Designing an antibody against a DnaJ C-terminal domain

A protein surface crowded with carboxylates is awkward to bind. Each one that gets buried gives up its water and needs a polar partner in return, while the nonpolar patches between them call for a close fit. That is the problem at this site on a Bacteroidota/Chlorobiota chaperone DnaJ C-terminal domain-containing protein, where acidic strands flank a loop bearing proline and arginine.

Target: METTLPLSFEQALEGGPTQVRLPGGETVRLKVPKGARSGMKIRLRGHGKTDAAGRQGDLYVTFNVADHPRFERRGDDLHLTEEIGVFEAVLGAEHRIENAYGKRIRLRIPPGTQPGEQMRLRGQGVETEENTGDLFVHVEVDIPQDLTDRQTERLQAAAEETGLW

Starting Fv: VH: DVQLQESGPGLVKPSQSLSLTCSVTGYSITKDYHWSWIRQFPGNKLEWMGYINFEGYTGFNPSLKSRFSITRDTSKNQFFLKLNSVTTEDTATYYCTRIKRPRFPFDFWGQGTSVTVSS VL: DIQLTQTTSSLSASLGDRVTISCRASQDISRYLNWYQQKPDGTVKLLIYYAKKRQSGVPSRFTASGSGRDYSLAISNLEQEDIATYFCQQSYALPLTFGGGTKLEIK

In silico complex, binder last:
Amino acid sequence: METTLPLSFEQALEGGPTQVRLPGGETVRLKVPKGARSGMKIRLRGHGKTDAAGRQGDLYVTFNVADHPRFERRGDDLHLTEEIGVFEAVLGAEHRIENAYGKRIRLRIPPGTQPGEQMRLRGQGVETEENTGDLFVHVEVDIPQDLTDRQTERLQAAAEETGLW
Amino acid sequence: DVQLQESGPGLVKPSQSLSLTCSVTGYSITKDYHWSWIRQFPGNKLEWMGYINFEGYTGFNPSLKSRFSITRDTSKNQFFLKLNSVTTEDTATYYCTRIKRPRFPFDFWGQGTSVTVSS
Amino acid sequence: DIQLTQTTSSLSASLGDRVTISCRASQDISRYLNWYQQKPDGTVKLLIYYAKKRQSGVPSRFTASGSGRDYSLAISNLEQEDIATYFCQQSYALPLTFGGGTKLEIK
């Protein structure tokens, strides 16, 4: 007997006790392993269909984990996109972000950070029974659009004075 | 050139099931993206219903209370919605669309198909 | 669920005018806010994503801005083809939600 258990992203990360509702209305208790992923199956002995001899077979539960809007899971690693300003990329800055468990992290943006660089935050990915993955922060750089004439003039002057034009 | 096209009955009786098809051309539904359904009620309110992603996994709006399912036929490059136990409140224009991941926008939309739930 | 409020349900303006459409979120959505145009025939088109980024093929007379809870779409030099209903949509959290729309008419 097979069924699918929908989980939120957060439920899958934390794991723990939950219930699955079978066809026919019965509910069965089970424990979600922490860091569960879509396609993972667990076997619950004796909760399946009853055969002609009155014996119950096994129930197989497959997890379906909803995606998080901001964290993308790849194995036990998580991927997050962080947009920074162009001057933050050039001059350096510090951003505050949260990992998928809600932990606040200071992300240092080194001066000269390039668009498309990724920053590895070790141990900030998905925690499973066997391993803890990493969080990879993908940097995108915001290039301002629709500058005023005054903004354009000042930036052009600065670029010329610094020799970056 | 990605195109999405909805098809299905325009009229459904209350308590029955609504079934719609989205036919996709110009892109394989198994390559990438979350293949999604959105509906628009009379009065213009839009509601995100859910998706089936390129791997076949789903995510749903909780407001649909398990009445709603999305399936696919990868050989026909189609995905489907099924909405059980419909009421007149399910009268809407139904759009299929896609999103790369939920944080991204819906970049290509079907033309929409009008569905009326009436006795 | 994150509620998006477009307080103006309709606008009337003249060709060549500039209009601004507002969208306010019930919480900080960190610029995960998109704008869509729905033509009278029901056709929907992405205009702006991530608060201010124009989608390919969208004219530069469409601009957008915002952060936190408050976002806006501006349309300058209005043209006849801009007759449409404009929706904001948040992509910060599930379920994804839309604003109530702002209908633009040109006279």

All structures and effects on binding here come from computation, not experiment. Numbering is sequential along each chain. Antibody residues are labelled VH or VL, and unlabelled ones belong to the target. Each mutant is compared with the parent sequence, meaning the best design so far, and its substitutions are kept only if it wins.

The first mutant combines VH Y51W, VL R31W and VL Y50V. In the parent, VH Y51 hydrogen bonds to the D67 backbone, VL Y50 rests against E83, and VL R31 grazes that same glutamate. The modelled interface deteriorates sharply. The mutant cannot be placed reliably, so there are no new contacts to inspect. Losing two hydroxyls and a positive charge beside acidic residues is a plausible cause.

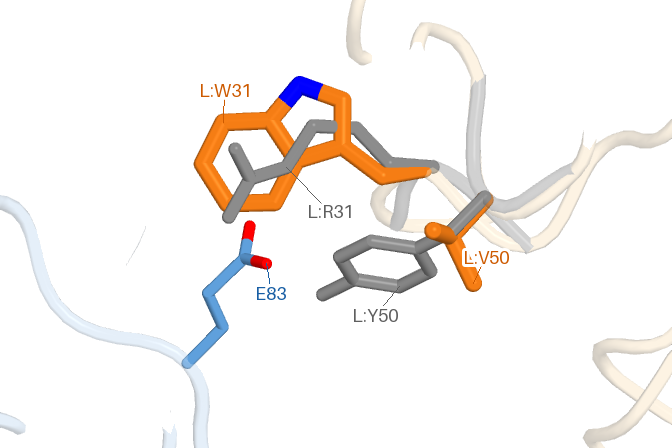
VL R31W and VL Y50V near E83, overlaid on the parent pose, with old side chains gray, new ones orange and target residues blue. Throughout, dashed lines are the polar contacts of just the one model drawn; some don't hold up in repeat predictions, and the text doesn't count them.

Next come VH Y51F, VH T58V and VL L94V. Besides the VH Y51 bond to D67, these involve VH T58, which hydrogen bonds to N64, and VL L94, which lies against P69. Computed binding goes far down, with no trustworthy pose. The shapes change little, but two hydroxyls vanish and the leucine gives way to something shorter, any of which could matter.

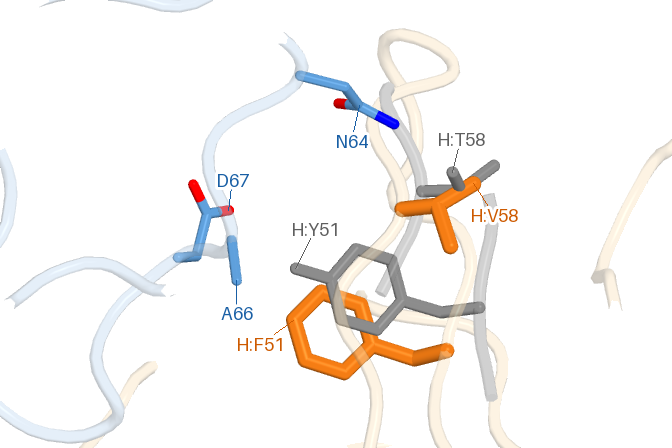
VH T58V and VH Y51F with N64, A66 and D67.

VL K53S and VL L94H replace a lysine that forms a salt bridge with E83 and the leucine on P69. This pair comes out far behind in the prediction, and its placement is uncertain. Serine cannot supply the charge, and histidine is probably a poorer partner for a proline ring.

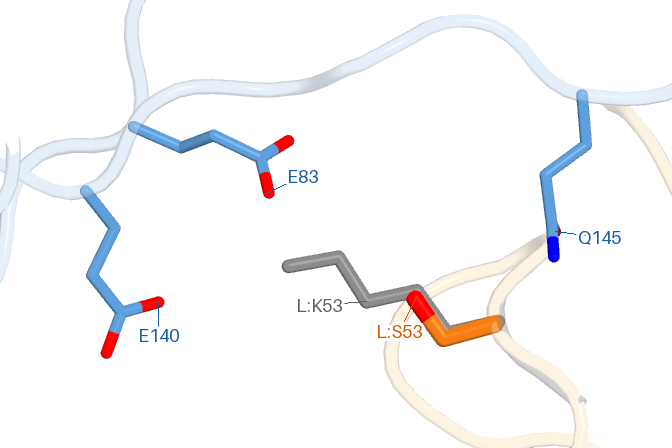
VL K53S overlaid on the parent pose, with E83, E140 and Q145.

VH R103P is then paired with VL K52R. VH R103 contacts and hydrogen bonds to both P69 and T81, while VL K52 forms a salt bridge with D142. The combination is predicted to be strongly advantageous and becomes the parent sequence. VH P103 makes no lasting contact, and VL R52 keeps the bridge. Elsewhere, D67 gains a snug contact with VH H34, a hydrogen bond from VH N53 and a salt bridge with VH R101. Proline may reshape CDR-H3 in a way that helps around D67, though neither substitution is tested alone.

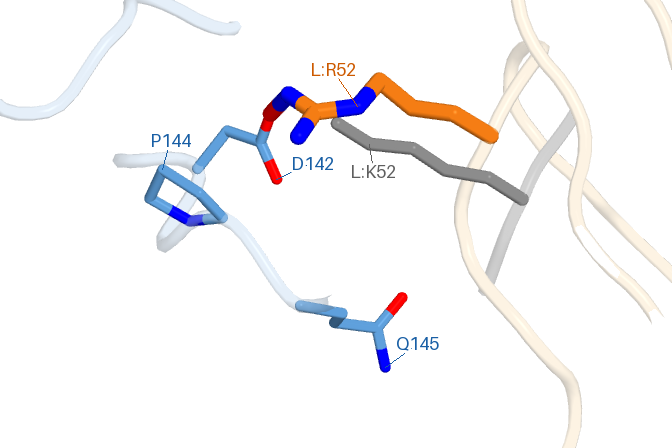
VL K52R with D142, P144 and Q145.

VH H34L and VH Y51Q both alter the surroundings of D67. The histidine touches and hydrogen bonds to it, and the tyrosine bonds to its backbone. This mutant outperforms in silico, so both substitutions carry forward. VH L34 still sits against D67, while VH Q51 only brushes it. Giving up hydrogen bonds does not explain a gain, although relief of crowding might.

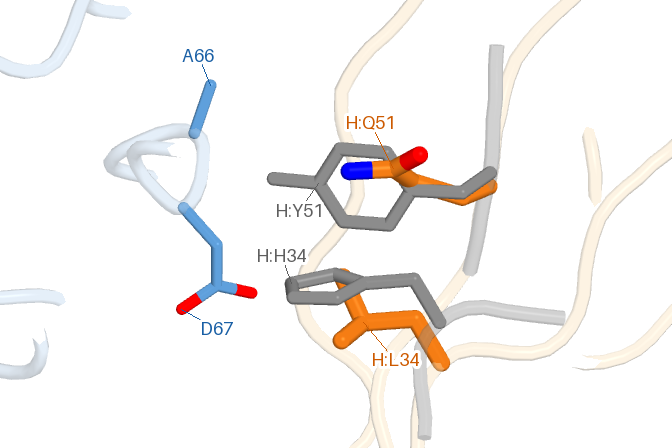
VH H34L and VH Y51Q with A66 and D67.

VH Q51Y and VH P103R restore two starting residues at positions now making little or no contact. The result is predicted to be severely damaging. VH Y51 bonds to D67 again, VH R103 returns to P69 and T81, VH P102 meets D67 and H68, and VL R54 pairs with D146. However, D67 loses VH L34 and VH N53. The returning tyrosine may displace better partners, and evidently new contacts need not add up to a better model.

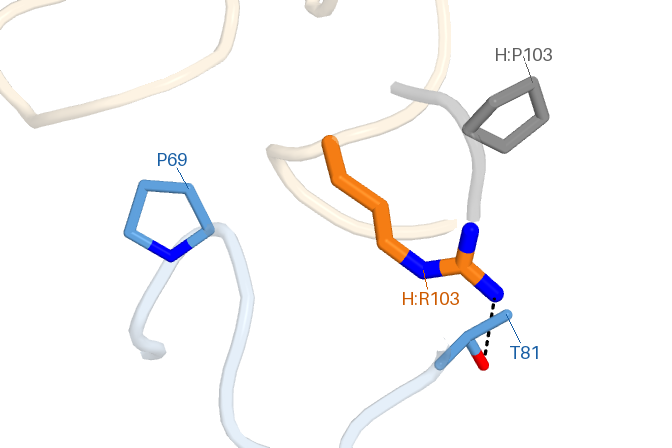
VH P103R with P69 and T81, the parent binder overlaid on the mutant pose.

In the next mutant, VH G59V enlarges a glycine that skims A66, and VL Y92E replaces a tyrosine that lies along R70 and makes a backbone hydrogen bond with it. Computed binding drops steeply, leaving no dependable pose. Glutamate looks like a natural partner for arginine, but it sacrifices the ring and brings negative charge to an acidic site. The valine may also be too bulky.

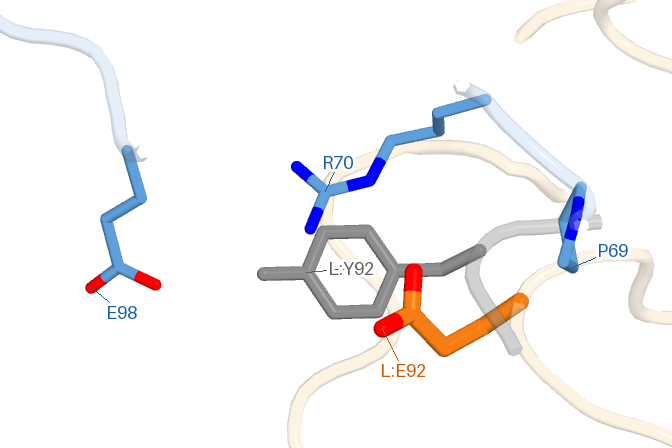
VL Y92E with P69, R70 and E98.

VH R101Y arrives with VL L96I. In this parent, the arginine only lightly touches D67, H68, P69, F71 and E72, and the leucine grazes P69. The mutant underperforms in silico. VH Y101 bonds to the F71 backbone and leans on E72, VL Y50 gains a bond to the E83 backbone, and VL I96 loses touch with the target. These gains may not repay the loss of a positive charge near D67 and E72.

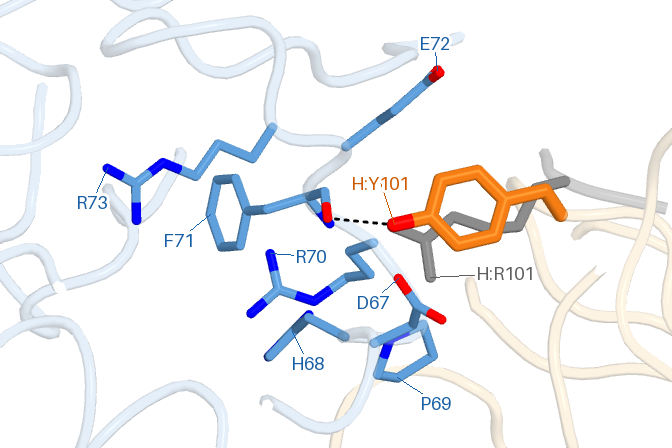
VH R101Y with the target stretch from D67 to R73.

VH F104E and VL L96E change two neighbors of P69, the phenylalanine pressing on it and the leucine just reaching it. The modelled interface deteriorates badly, and no reliable pose emerges. Burying carboxylates against a nonpolar ring is probably costly.

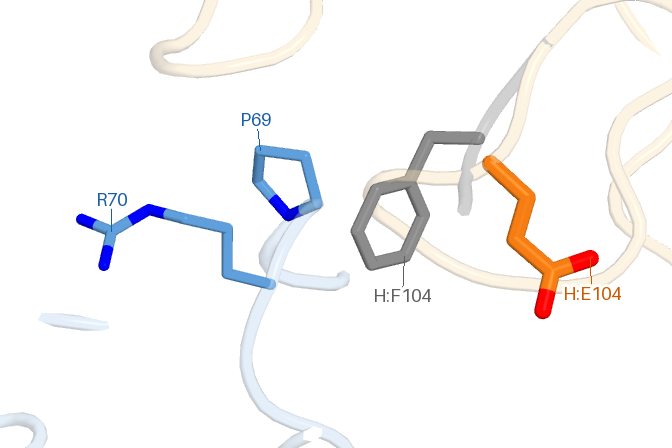
VH F104E overlaid on the parent pose, with P69 and R70.

VL Y32F is tried with VL L96Y. The tyrosine rests on R70 and hydrogen bonds to the T81 backbone, while the leucine has its slight contact with P69. The mutant falls well behind in the prediction. VL F32 keeps the R70 contact but loses the hydrogen bond, and VL Y96 now presses on P69. The missing hydroxyl is a likely cause, though the larger residue at VL 96 could also crowd the loop.

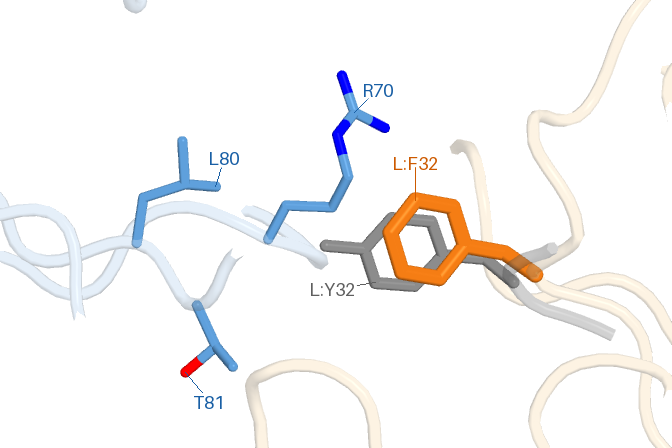
VL Y32F with R70, L80 and T81.

VH N53K, VH Y57L and VH F104M replace, respectively, a hydrogen bond partner of D67, a ring covering S38, G39 and N64, and the ring on P69. Computed binding goes down heavily, and the placement is unreliable. Lysine may be too long for the asparagine's spot, and flexible aliphatic chains may imitate flat rings poorly.

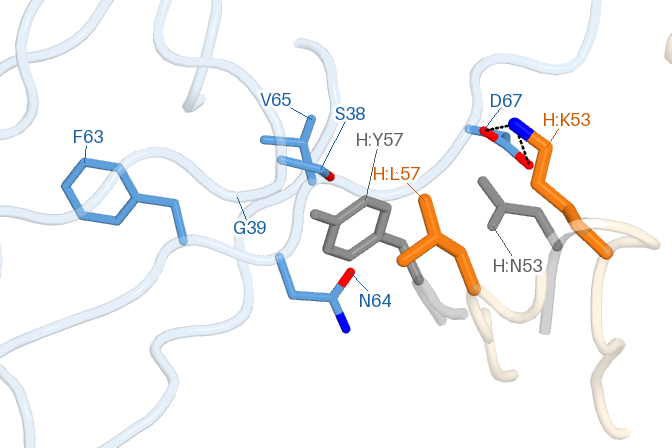
VH Y57L and VH N53K with S38, G39, F63, N64, V65 and D67.

VL Y32W, VL Y92H and VL L94F change both tyrosines on R70 and the leucine on P69. The trio is predicted to be highly damaging, again without a credible pose. All the replacements are aromatic, which suggests that size and hydrogen bond geometry matter beyond simply having a ring.

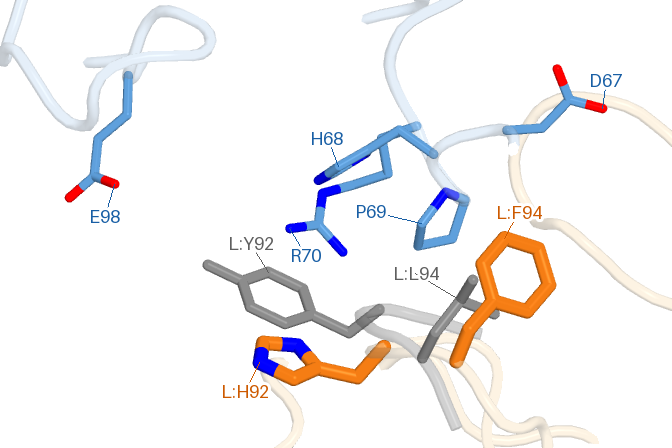
VL L94F and VL Y92H with D67, H68, P69, R70 and E98.

Another mutant carries VH P103R, VH P105E and VL R52K. Neither proline holds a steady contact, and VL R52 lies against D142 in a salt bridge. The modelled interface improves, and this becomes the parent sequence. VH R103 now touches T81, bonds to its backbone and forms a salt bridge with E140. VL K52 keeps the D142 bridge, while VH E105 has no stable target contact. Arginine at VH 103 fared poorly when restored alongside VH Y51, so its value seems to depend on its surroundings. The E140 bridge may help here, but its share cannot be isolated.

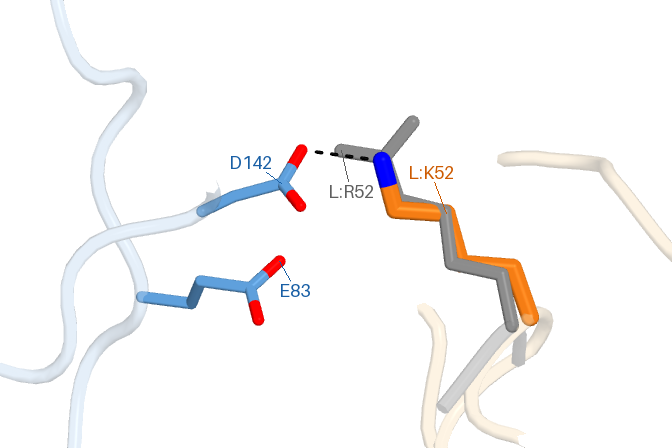
VL R52K with E83 and D142.

VH R101Y is then combined with VL K53G. The arginine now bonds to the H68 backbone and rests on E72, and the lysine pairs with E83. This mutant underperforms by a wide margin in silico. VH Y101 reproduces the arginine's contacts and VH F104 gains H68, but VL G53 no longer reaches the target. The lost salt bridge is a reasonable suspect, as is the removal of two positive charges.

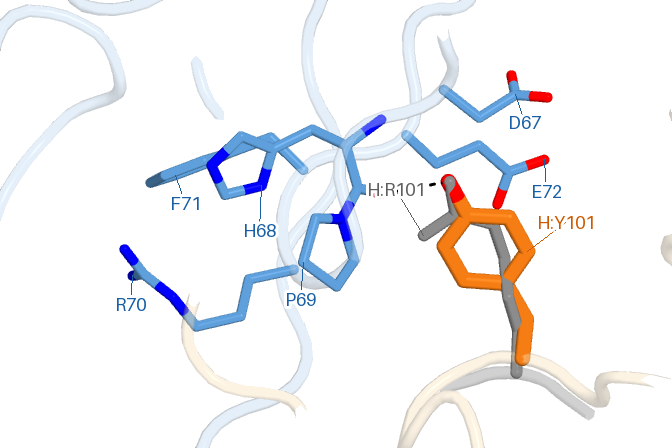
VH R101Y with the target stretch from D67 to E72.

The best design overall is therefore the parent sequence made with VH P103R, VH P105E and VL R52K. It is predicted to be far better than the start, with a confidently modelled interface. After the reversions, it differs only by VH H34L, VH Y51Q and VH P105E.

Best design: VH: DVQLQESGPGLVKPSQSLSLTCSVTGYSITKDYLWSWIRQFPGNKLEWMGQINFEGYTGFNPSLKSRFSITRDTSKNQFFLKLNSVTTEDTATYYCTRIKRPRFEFDFWGQGTSVTVSS VL: DIQLTQTTSSLSASLGDRVTISCRASQDISRYLNWYQQKPDGTVKLLIYYAKKRQSGVPSRFTASGSGRDYSLAISNLEQEDIATYFCQQSYALPLTFGGGTKLEIK

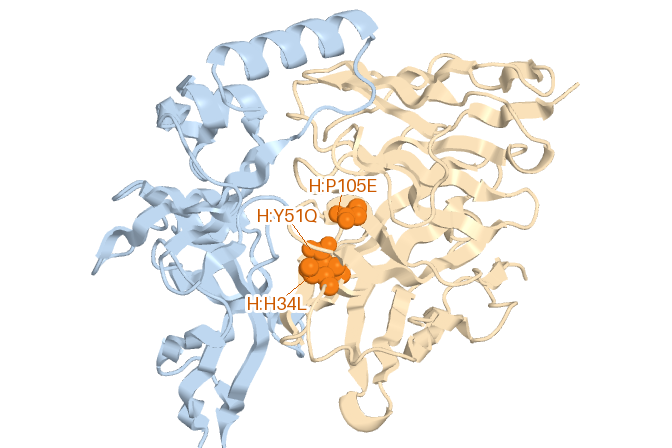
The whole final complex, target pale blue and binder pale orange, with side chains that differ from the start as orange spheres.

Because every mutant changes several residues, the lessons are patterns rather than single-residue proofs. The predictions favor positive side chains facing the acidic patch: VL R31 and VL K53 at E83, lysine or arginine at VL 52 for D142, VH R103 at E140, and VH R101 beside E72. They favor nonpolar cover for P69 from VH F104 and VL L94, and tyrosines at VL 32 and VL 92 along R70, with VL Y32 also bonding to T81. VH Y57 and VH T58 hold the N64 region, while D67 does best with VH L34, VH N53 and glutamine rather than an aromatic residue at VH 51. The changes to avoid, on these predictions, are putting carboxylates against P69 or R70, stripping positive charges or bonding hydroxyls such as that of VL Y32, and resizing the residues that cradle the P69 and R70 loop.